Engineer: The target is a GIY-YIG nuclease family protein from Zooshikella ganghwensis, with this sequence: MVKAAIQLNRYTSIKQASVHLLLMKKEPPTQQNWFVYLIDSDAGLYCGITTNVNRRFSEHLSGKGAKFFRRAAPKQIVYVECCANRADASQRENQIKRLTRKQKLQLIANTQ

The starting minibinder is: MRELLRMLENLERQQREAQEEYRRLAREPRGGDERSRRERREYRFKLQFMPIPIRQIRRRIERALA

A model of the two together, with the target as the first chain:
């Protein structure tokens, strides 16, 4: 019976749903989260993917990252989106790269 | 739904770990070494951006439960 989803709706609390899921299942090896991100710079908005936003930003800042930042140093992370796996992150990266600058700014504005 | 809850749990754990490390480093006396100050800034940076994906995932879960 797939009653867990119905009972999660009844509680309406994200915390309660999270606790129920963890208690119902032995803690498995955590699958690594993938992130799609935008970095602001004077050369424009850079889009990439990573499993570790801090490390990747540091790599970009130190010159060990994307060639894009040879034109201007990264200023800050302005958008982060969590994806379930690398394939989803790569697909999302491609979608975001196709957006115009205005569309990327709208995406950023929606994150607050 | 199961993936969203797993992703949220992972993000919340990472946030808790970063908060604990930031607080531990904040207890160092003024004038701590440069490595310690740099590490504290890195955790502060992480804590500034982490609410974004957490909020996004929570909204997705709420919509799925509606």
């Amino acid at each position: 019976m797939v009653k867990a989803a119905i009972q999660l709706n009844r509680y309406t609390s994200i915390k309660q749903a999270s606790v129920h899921l963890l208690l119902m299942k032995k803690e498995p090896p955590t699958q690594q989260n993938w992130f799609v991100y935008l970095i602001d710079s004077d050369a424009g908005l850079y889009c990439g993917i990573t499993t570790n936003v801090n490390r990747r930003f540091s790599e970009h800042l130190s010159g060990k990252g994307a060639k894009f930042f040879r034109r201007a140093a990264p200023k800050q992370i302005v958008y982060v989106e969590c994806c379930a796996n690398r394939a989803d992150a790569s697909q999302r990266e491609n979608q975001i790269k196709r957006l115009t600058r205005k569309q990327k700014l709208q995406l950023i504005a929606n994150t607050q | 739904m199961r993936e969203l809850l797993r992703m949220l749990e992972n993000l919340e754990r990472q946030q808790r770990e970063a908060q604990e490390e930031y607080r531990r480093l904040a207890r160092e006396p003024r004038g701590g070494d440069e490595r310690s100050r740099r590490e504290r800034r890195e955790y502060r940076f992480k804590l500034q951006f982490m609410p974004i994906p957490i909020r996004q995932i929570r909204r997705r879960i709420e919509r799925a439960l509606a």

Analyst: Every structure and outcome here is a prediction, and none rests on a binding measurement.

Engineer: What does Gln56 to Lys do, in the binder's second helix?

Analyst: Gln56 hydrogen-bonds to the backbone of Val80, in a target strand. The variant is a poorer predicted binder and has no reliable placement. Lysine can donate a hydrogen bond, but its extra length and charge may not suit this spot.

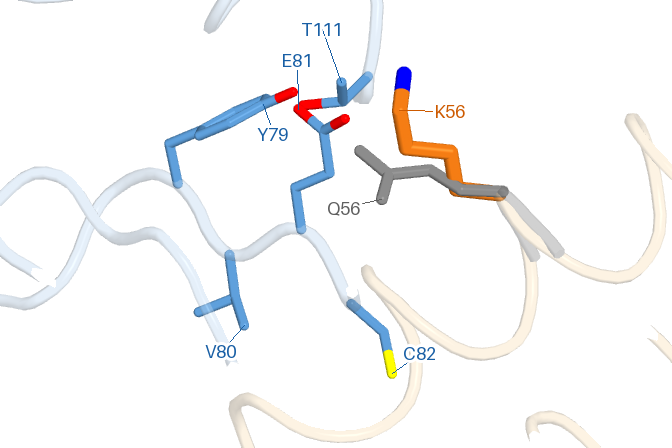
Gln56 to Lys near target Val80, Glu81 and Cys82, with the old side chain gray, the new one orange and target residues blue. Throughout, dashed lines are the polar contacts of just the one model drawn; the text counts only contacts that most of the models share.

Engineer: And its neighbor, Arg55 to Trp?

Analyst: Arg55 hydrogen-bonds to the backbone of the target's Thr111. By the model, this variant is less likely to bind. Its position is uncertain, but a rigid indole probably cannot reproduce arginine's flexible, polar reach.

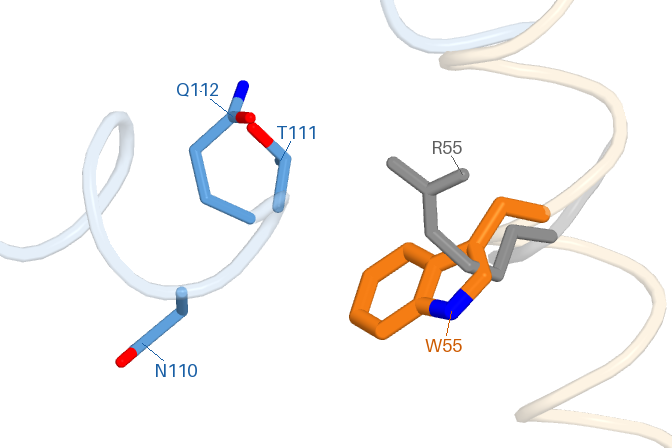
Arg55 to Trp near target Asn110, Thr111 and Gln112.

Engineer: What about Lys46 to Leu, in the same helix?

Analyst: Lys46 only grazes the target's Asn54. Leucine makes a poorer predicted binder, with no dependable pose. So faint a contact does little to explain the loss.

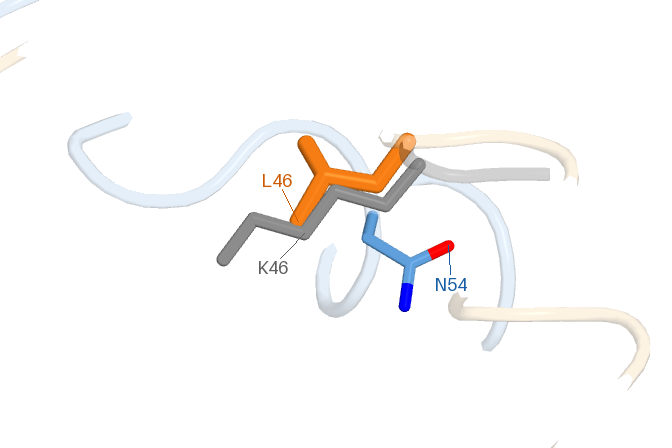
Lys46 to Leu near target Asn54.

Engineer: In the first helix, how does Met7 to Phe fare?

Analyst: Met7 lies against the target's Cys82, Cys83 and Ala84, where a strand runs into a loop. Binding becomes less likely in the model, which cannot settle on a placement. Flexible methionine may follow this surface better than a flat ring can.

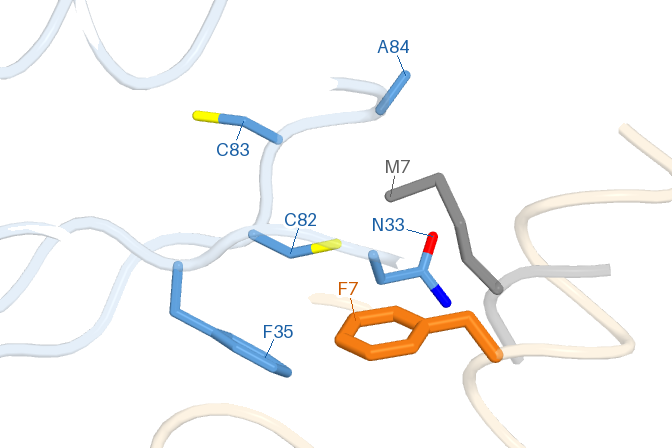
Met7 to Phe near target Cys82, Cys83 and Ala84.

Engineer: What happens with Glu42 to Trp?

Analyst: Glu42, in the second helix, uses its backbone to hydrogen-bond with the target's Asn54. The result is a poorer predicted binder without a trustworthy pose. Tryptophan has the same backbone atoms, so the side chain seems to matter too, perhaps through its charge.

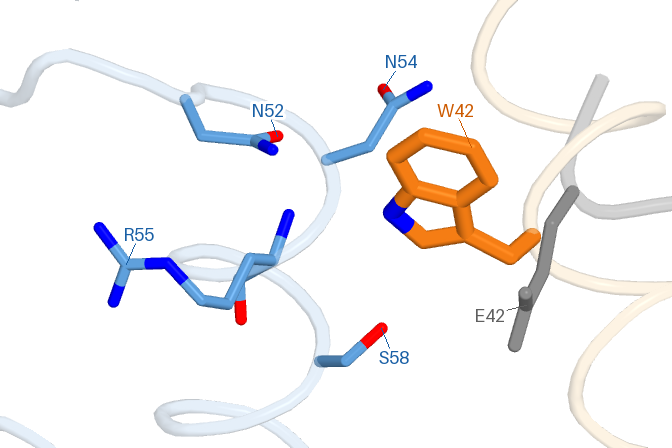
Glu42 to Trp near target Asn52, Asn54 and Ser58.

Engineer: And Arg58 to Ala?

Analyst: Arg58, further along that helix, has no lasting contact with the target. The alanine variant is less likely to bind, by the model, and its placement is unresolved. The contacts offer no explanation.

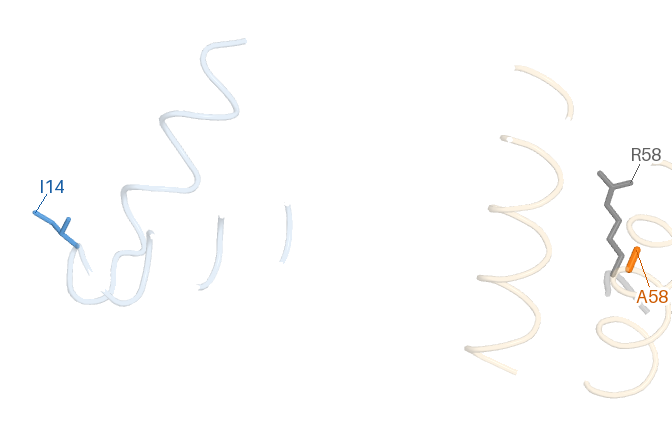
Arg58 to Ala near target Ile14.

Engineer: What of Leu65 to Ala, near the binder's C-terminus?

Analyst: Leu65 makes no consistent target contact. Predicted binding is about the same, so the starting design remains the incumbent, the best so far. Alanine makes no steady contact either, though the pose shifts and binder Arg6 stops resting against target Gln31.

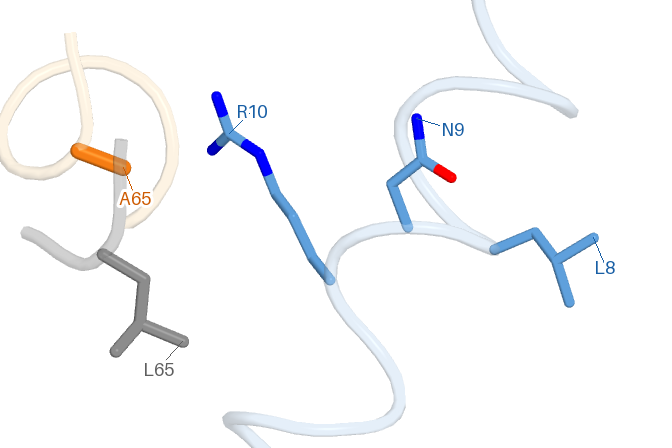
Leu65 to Ala near target Leu8, Asn9 and Arg10.

Engineer: At the other end, what does Glu3 to Thr do?

Analyst: Glu3 brushes the target's Ala84 and Asn85. The variant is about as likely to bind as the incumbent, by the model, and is not kept. Threonine settles against Ala84, apparently too small a gain to matter.

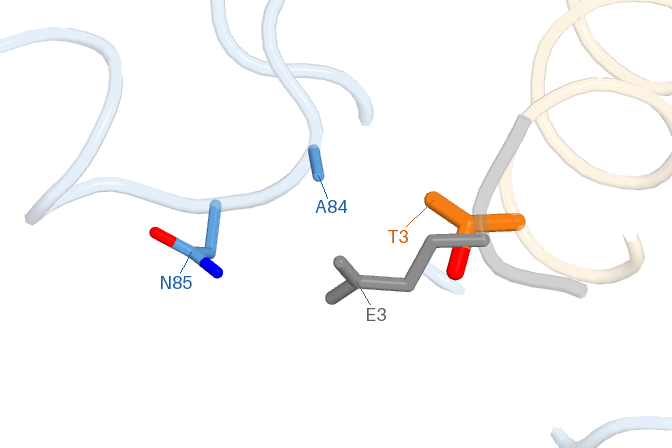
Glu3 to Thr near target Ala84 and Asn85.

Engineer: How about Glu9 to Asp?

Analyst: Glu9, in the first helix, has no regular partner on the target. The prediction hardly moves, and the incumbent stays. Aspartate finds no partner either. Binder Glu62 and Leu65 now meet target Arg10 and Ser13, respectively, without evident benefit.

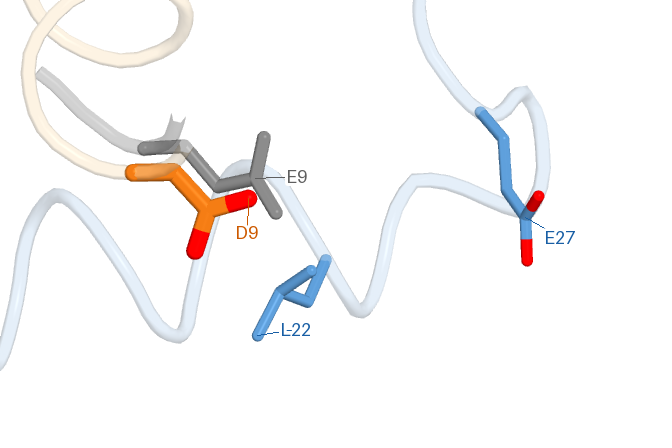
Glu9 to Asp near target Leu22 and Glu27.

Engineer: What does Gln56 to Phe give?

Analyst: This replaces the amide that bonds to the target's Val80 backbone. It gives a poorer predicted binder that cannot be placed with confidence. Phenylalanine's side chain cannot make that bond, and since lysine also fares worse, glutamine's particular geometry probably counts.

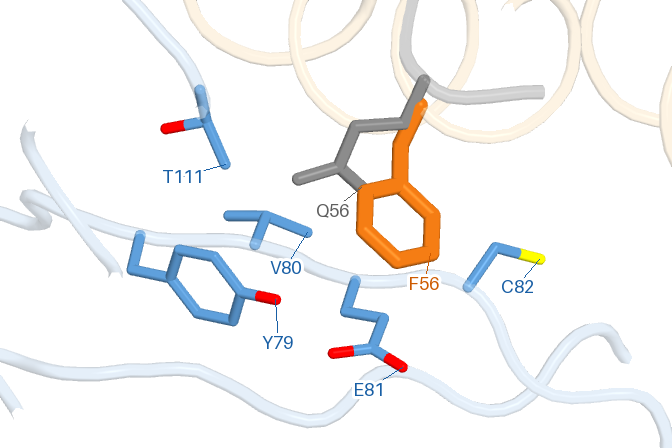
Gln56 to Phe near target Tyr79, Val80 and Glu81.

Engineer: And Glu42 to Asn?

Analyst: The glutamate is the one whose backbone bonds to target Asn54. The model rates this variant less likely to bind and finds no convincing pose. Small, polar asparagine shares tryptophan's outcome, which points toward the lost negative charge more than bulk.

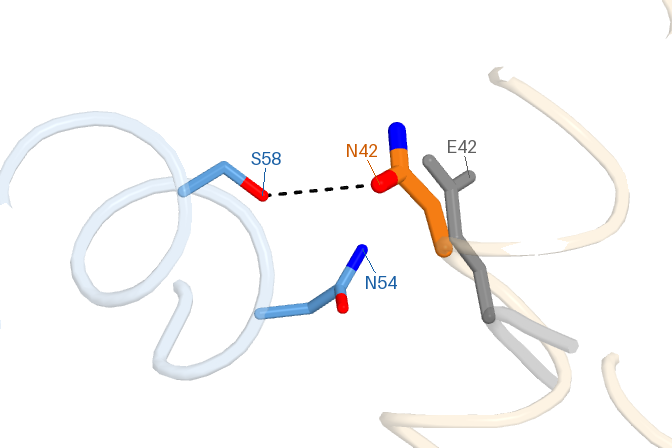
Glu42 to Asn near target Asn54 and Ser58.

Engineer: What about Asn10 to Glu, in the first helix?

Analyst: Asn10 sits against a target loop, touching Thr30 and Asn33 and hydrogen-bonding to the Gln31 backbone. The variant is a far better predicted binder and becomes the incumbent. Glu10 only skims Asn33, while the pose shifts and binder Met7 gains contact with Asn33. Glutamate's own contacts do not explain the gain; giving up the old loop bond may let the binder seat better overall.

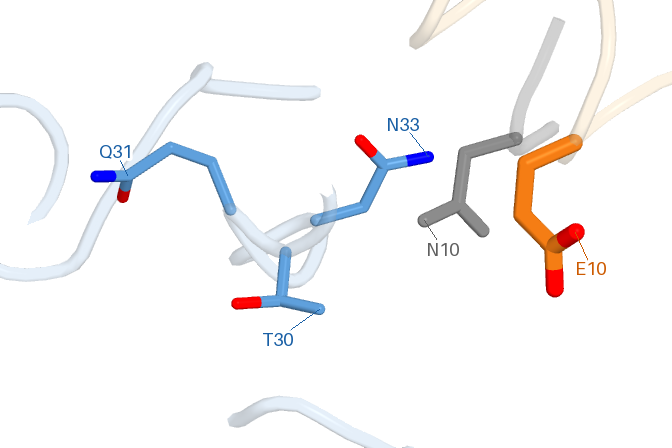
Asn10 to Glu near target Thr30, Gln31 and Asn33.

Engineer: With Glu10 in place, what does Gln56 to His do?

Analyst: Gln56 still bonds to the target's Val80 backbone and also leans on Glu81. Histidine leaves the design far less likely to bind, by the model, with no reliable pose. Its ring can hydrogen-bond but is shorter and stiffer. Together with lysine and phenylalanine, this suggests a need for glutamine's reach and neutral amide.

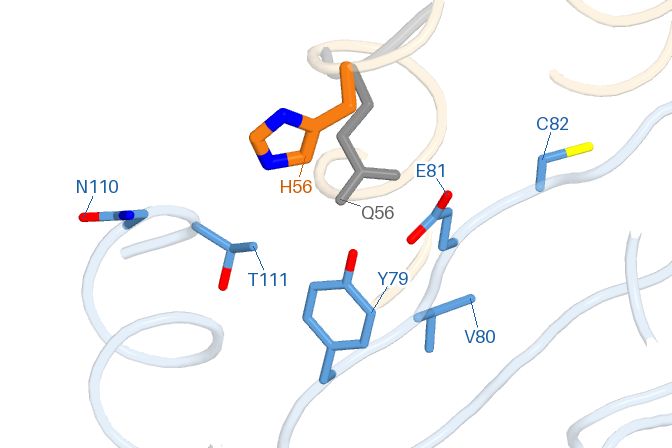
Gln56 to His near target Val80, Glu81 and Cys82, with the variant laid onto the earlier design's pose.

Engineer: How does Glu17 to Tyr fare?

Analyst: Glu17, in the first helix, has no persistent target contact. This is a poorer predicted binder than the incumbent. Tyrosine gains no steady partner, and the pose shifts, separating binder Leu5 from target Leu21 and binder Glu62 from target Ile14. Those losses may account for the decline.

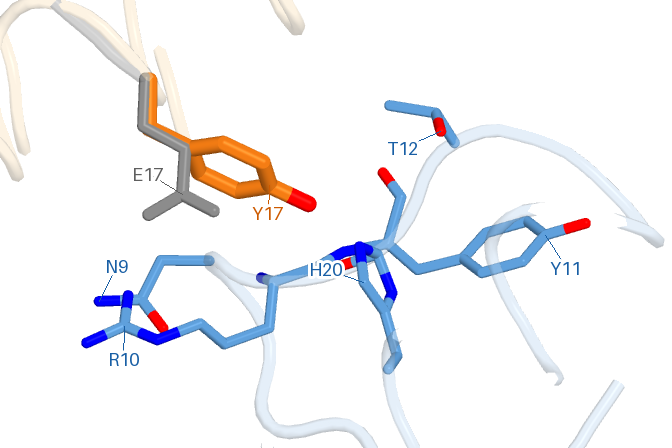
Glu17 to Tyr near target Arg10, Tyr11 and His20, with the old binder laid onto the new pose.

Engineer: And Phe49 to Trp, in the second helix?

Analyst: Phe49 rests on the target's Val53 and Val80, between a helix and a strand. By the model the variant is much more likely to bind, and it takes over as incumbent. Trp49 keeps both valines, reaches target Phe35 and hydrogen-bonds to Asn54. Elsewhere, binder Glu9 forms a salt bridge with target Lys25. The indole seems well matched here, covering more of the hydrophobic patch while offering an NH to its polar rim.

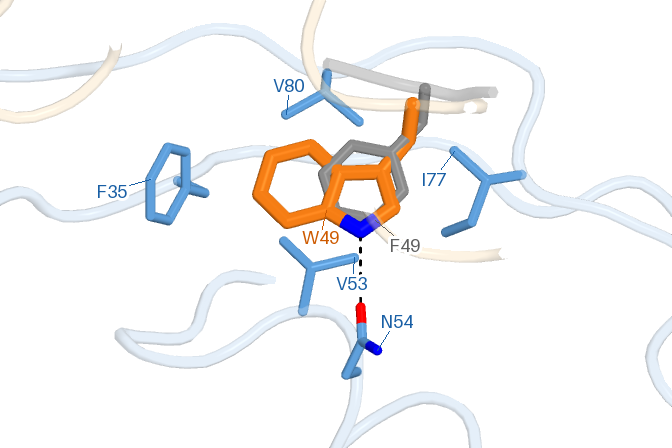
Phe49 to Trp near target Phe35, Val53, Asn54 and Val80.

Engineer: What does Glu17 to Tyr do alongside Glu10 and Trp49?

Analyst: Glu17 again has no steady contact to give up. Predicted binding is essentially unchanged, so glutamate stays. In a shifted pose, Tyr17 lies against target Lys26, Glu27 and Pro28. Binder Trp49 gains target Ile77, binder Ile52 gains target Tyr79, and binder Arg60 bonds to the target's Cys82 backbone. However, binder Arg6 loses its hydrogen bonds to target Gln31, Asn33 and Ala84. The gains and losses plausibly cancel, and the replacement's effect evidently depends on the rest of the design.

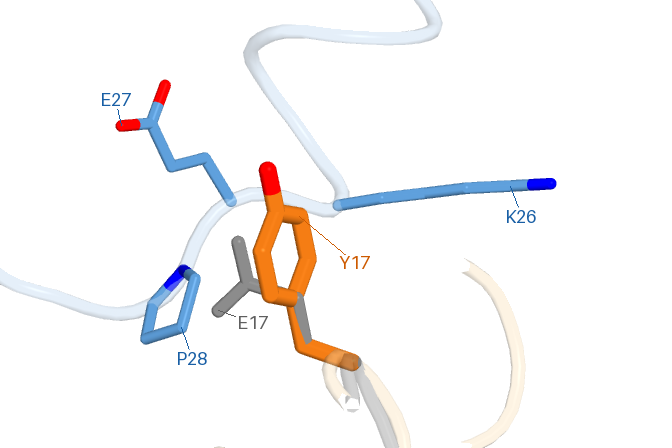
Glu17 to Tyr near target Lys26, Glu27 and Pro28, with the old binder laid onto the new pose.

Engineer: What about Ser36 to Val?

Analyst: Ser36, early in the second helix, sits away from the target. The variant is neither a better nor a poorer predicted binder to any clear degree, and is not carried forward. Valine is also out of reach, which probably explains the indifference.

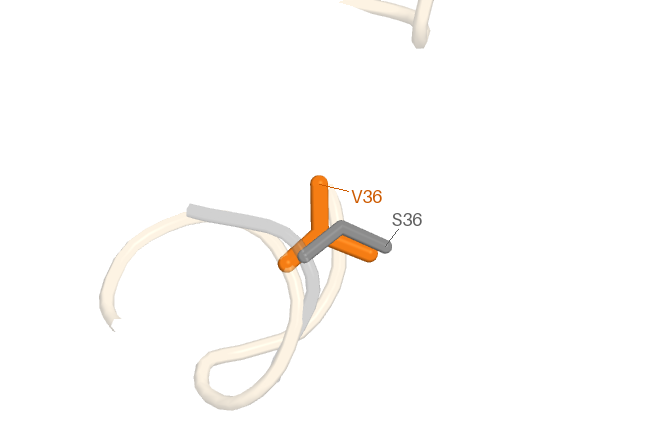
Ser36 to Val, with no target residue close enough to be drawn.

Engineer: And next to it, Arg35 to Glu?

Analyst: Arg35 also stands clear of the target. Reversing its charge leaves the modelled likelihood of binding about level, and the incumbent stands. Glu35 makes no steady contact. The bridge between binder Glu9 and target Lys25 disappears, at little apparent cost.

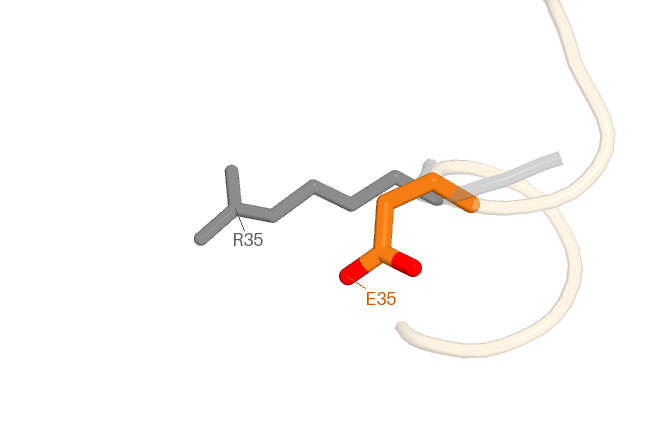
Arg35 to Glu, with no target residue close enough to be drawn.

Engineer: What does Glu42 to Asp do?

Analyst: Glu42 still bonds through its backbone to target Asn54. Aspartate gives a comparable predicted binder and is not adopted. It preserves that bond, although binder Glu9 again loses its bridge to target Lys25. Tolerance of aspartate, but not asparagine or tryptophan, suggests that negative charge matters more than length. That is tentative, since the neutral replacements are judged in the starting design.

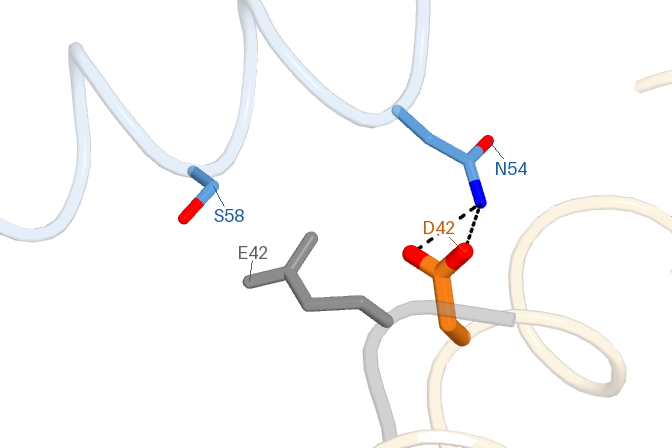
Glu42 to Asp near target Asn54 and Ser58.

Engineer: Which design comes out best overall?

Analyst: The one carrying Asn10 to Glu and Phe49 to Trp. It is a far better predicted binder than the start, with a confidently modelled interface. Its sequence is: MRELLRMLEELERQQREAQEEYRRLAREPRGGDERSRRERREYRFKLQWMPIPIRQIRRRIERALA

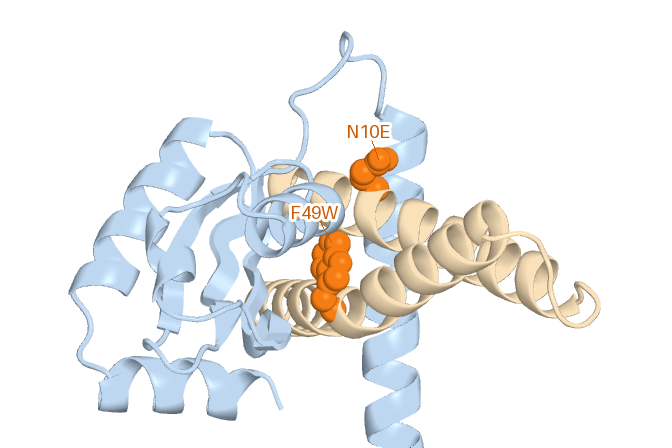
The whole final complex, with the target pale blue, the binder pale orange and the side chains that differ from the start as orange spheres.

Engineer: What does this target want from a binder?

Analyst: The predictions favor hydrophobic coverage bordered by well-placed hydrogen bonds. On the binder's second helix, that means tryptophan at 49, spanning target Phe35, Val53 and Val80 and bonding to Asn54. Binder Phe45, Ile52, Pro53 and Ile57 extend the contact surface, though no variant tests them. Glutamine at 56 and arginine at 55 are favored for reaching the target backbone at Val80 and Thr111, and an acidic residue appears to suit position 42.

On the binder's first helix, the predictions favor flexible methionine at 7, against target Cys82 to Ala84, and glutamate over asparagine at 10. Binder Leu11 covers target Phe35 and Cys82, and binder Arg6 bonds to the nearby target loops, though neither is replaced in any variant. Binder positions 3, 9, 35, 36 and 65 tolerate the replacements tried, and the salt bridge to target Lys25 looks dispensable.

The model argues against phenylalanine at 7, tryptophan at 55, lysine, phenylalanine or histidine at 56, and tryptophan or asparagine at 42, while tyrosine at 17 brings no net gain. It also favors keeping binder Lys46 and Arg58, whose sparse contacts understate the predicted cost of replacing them.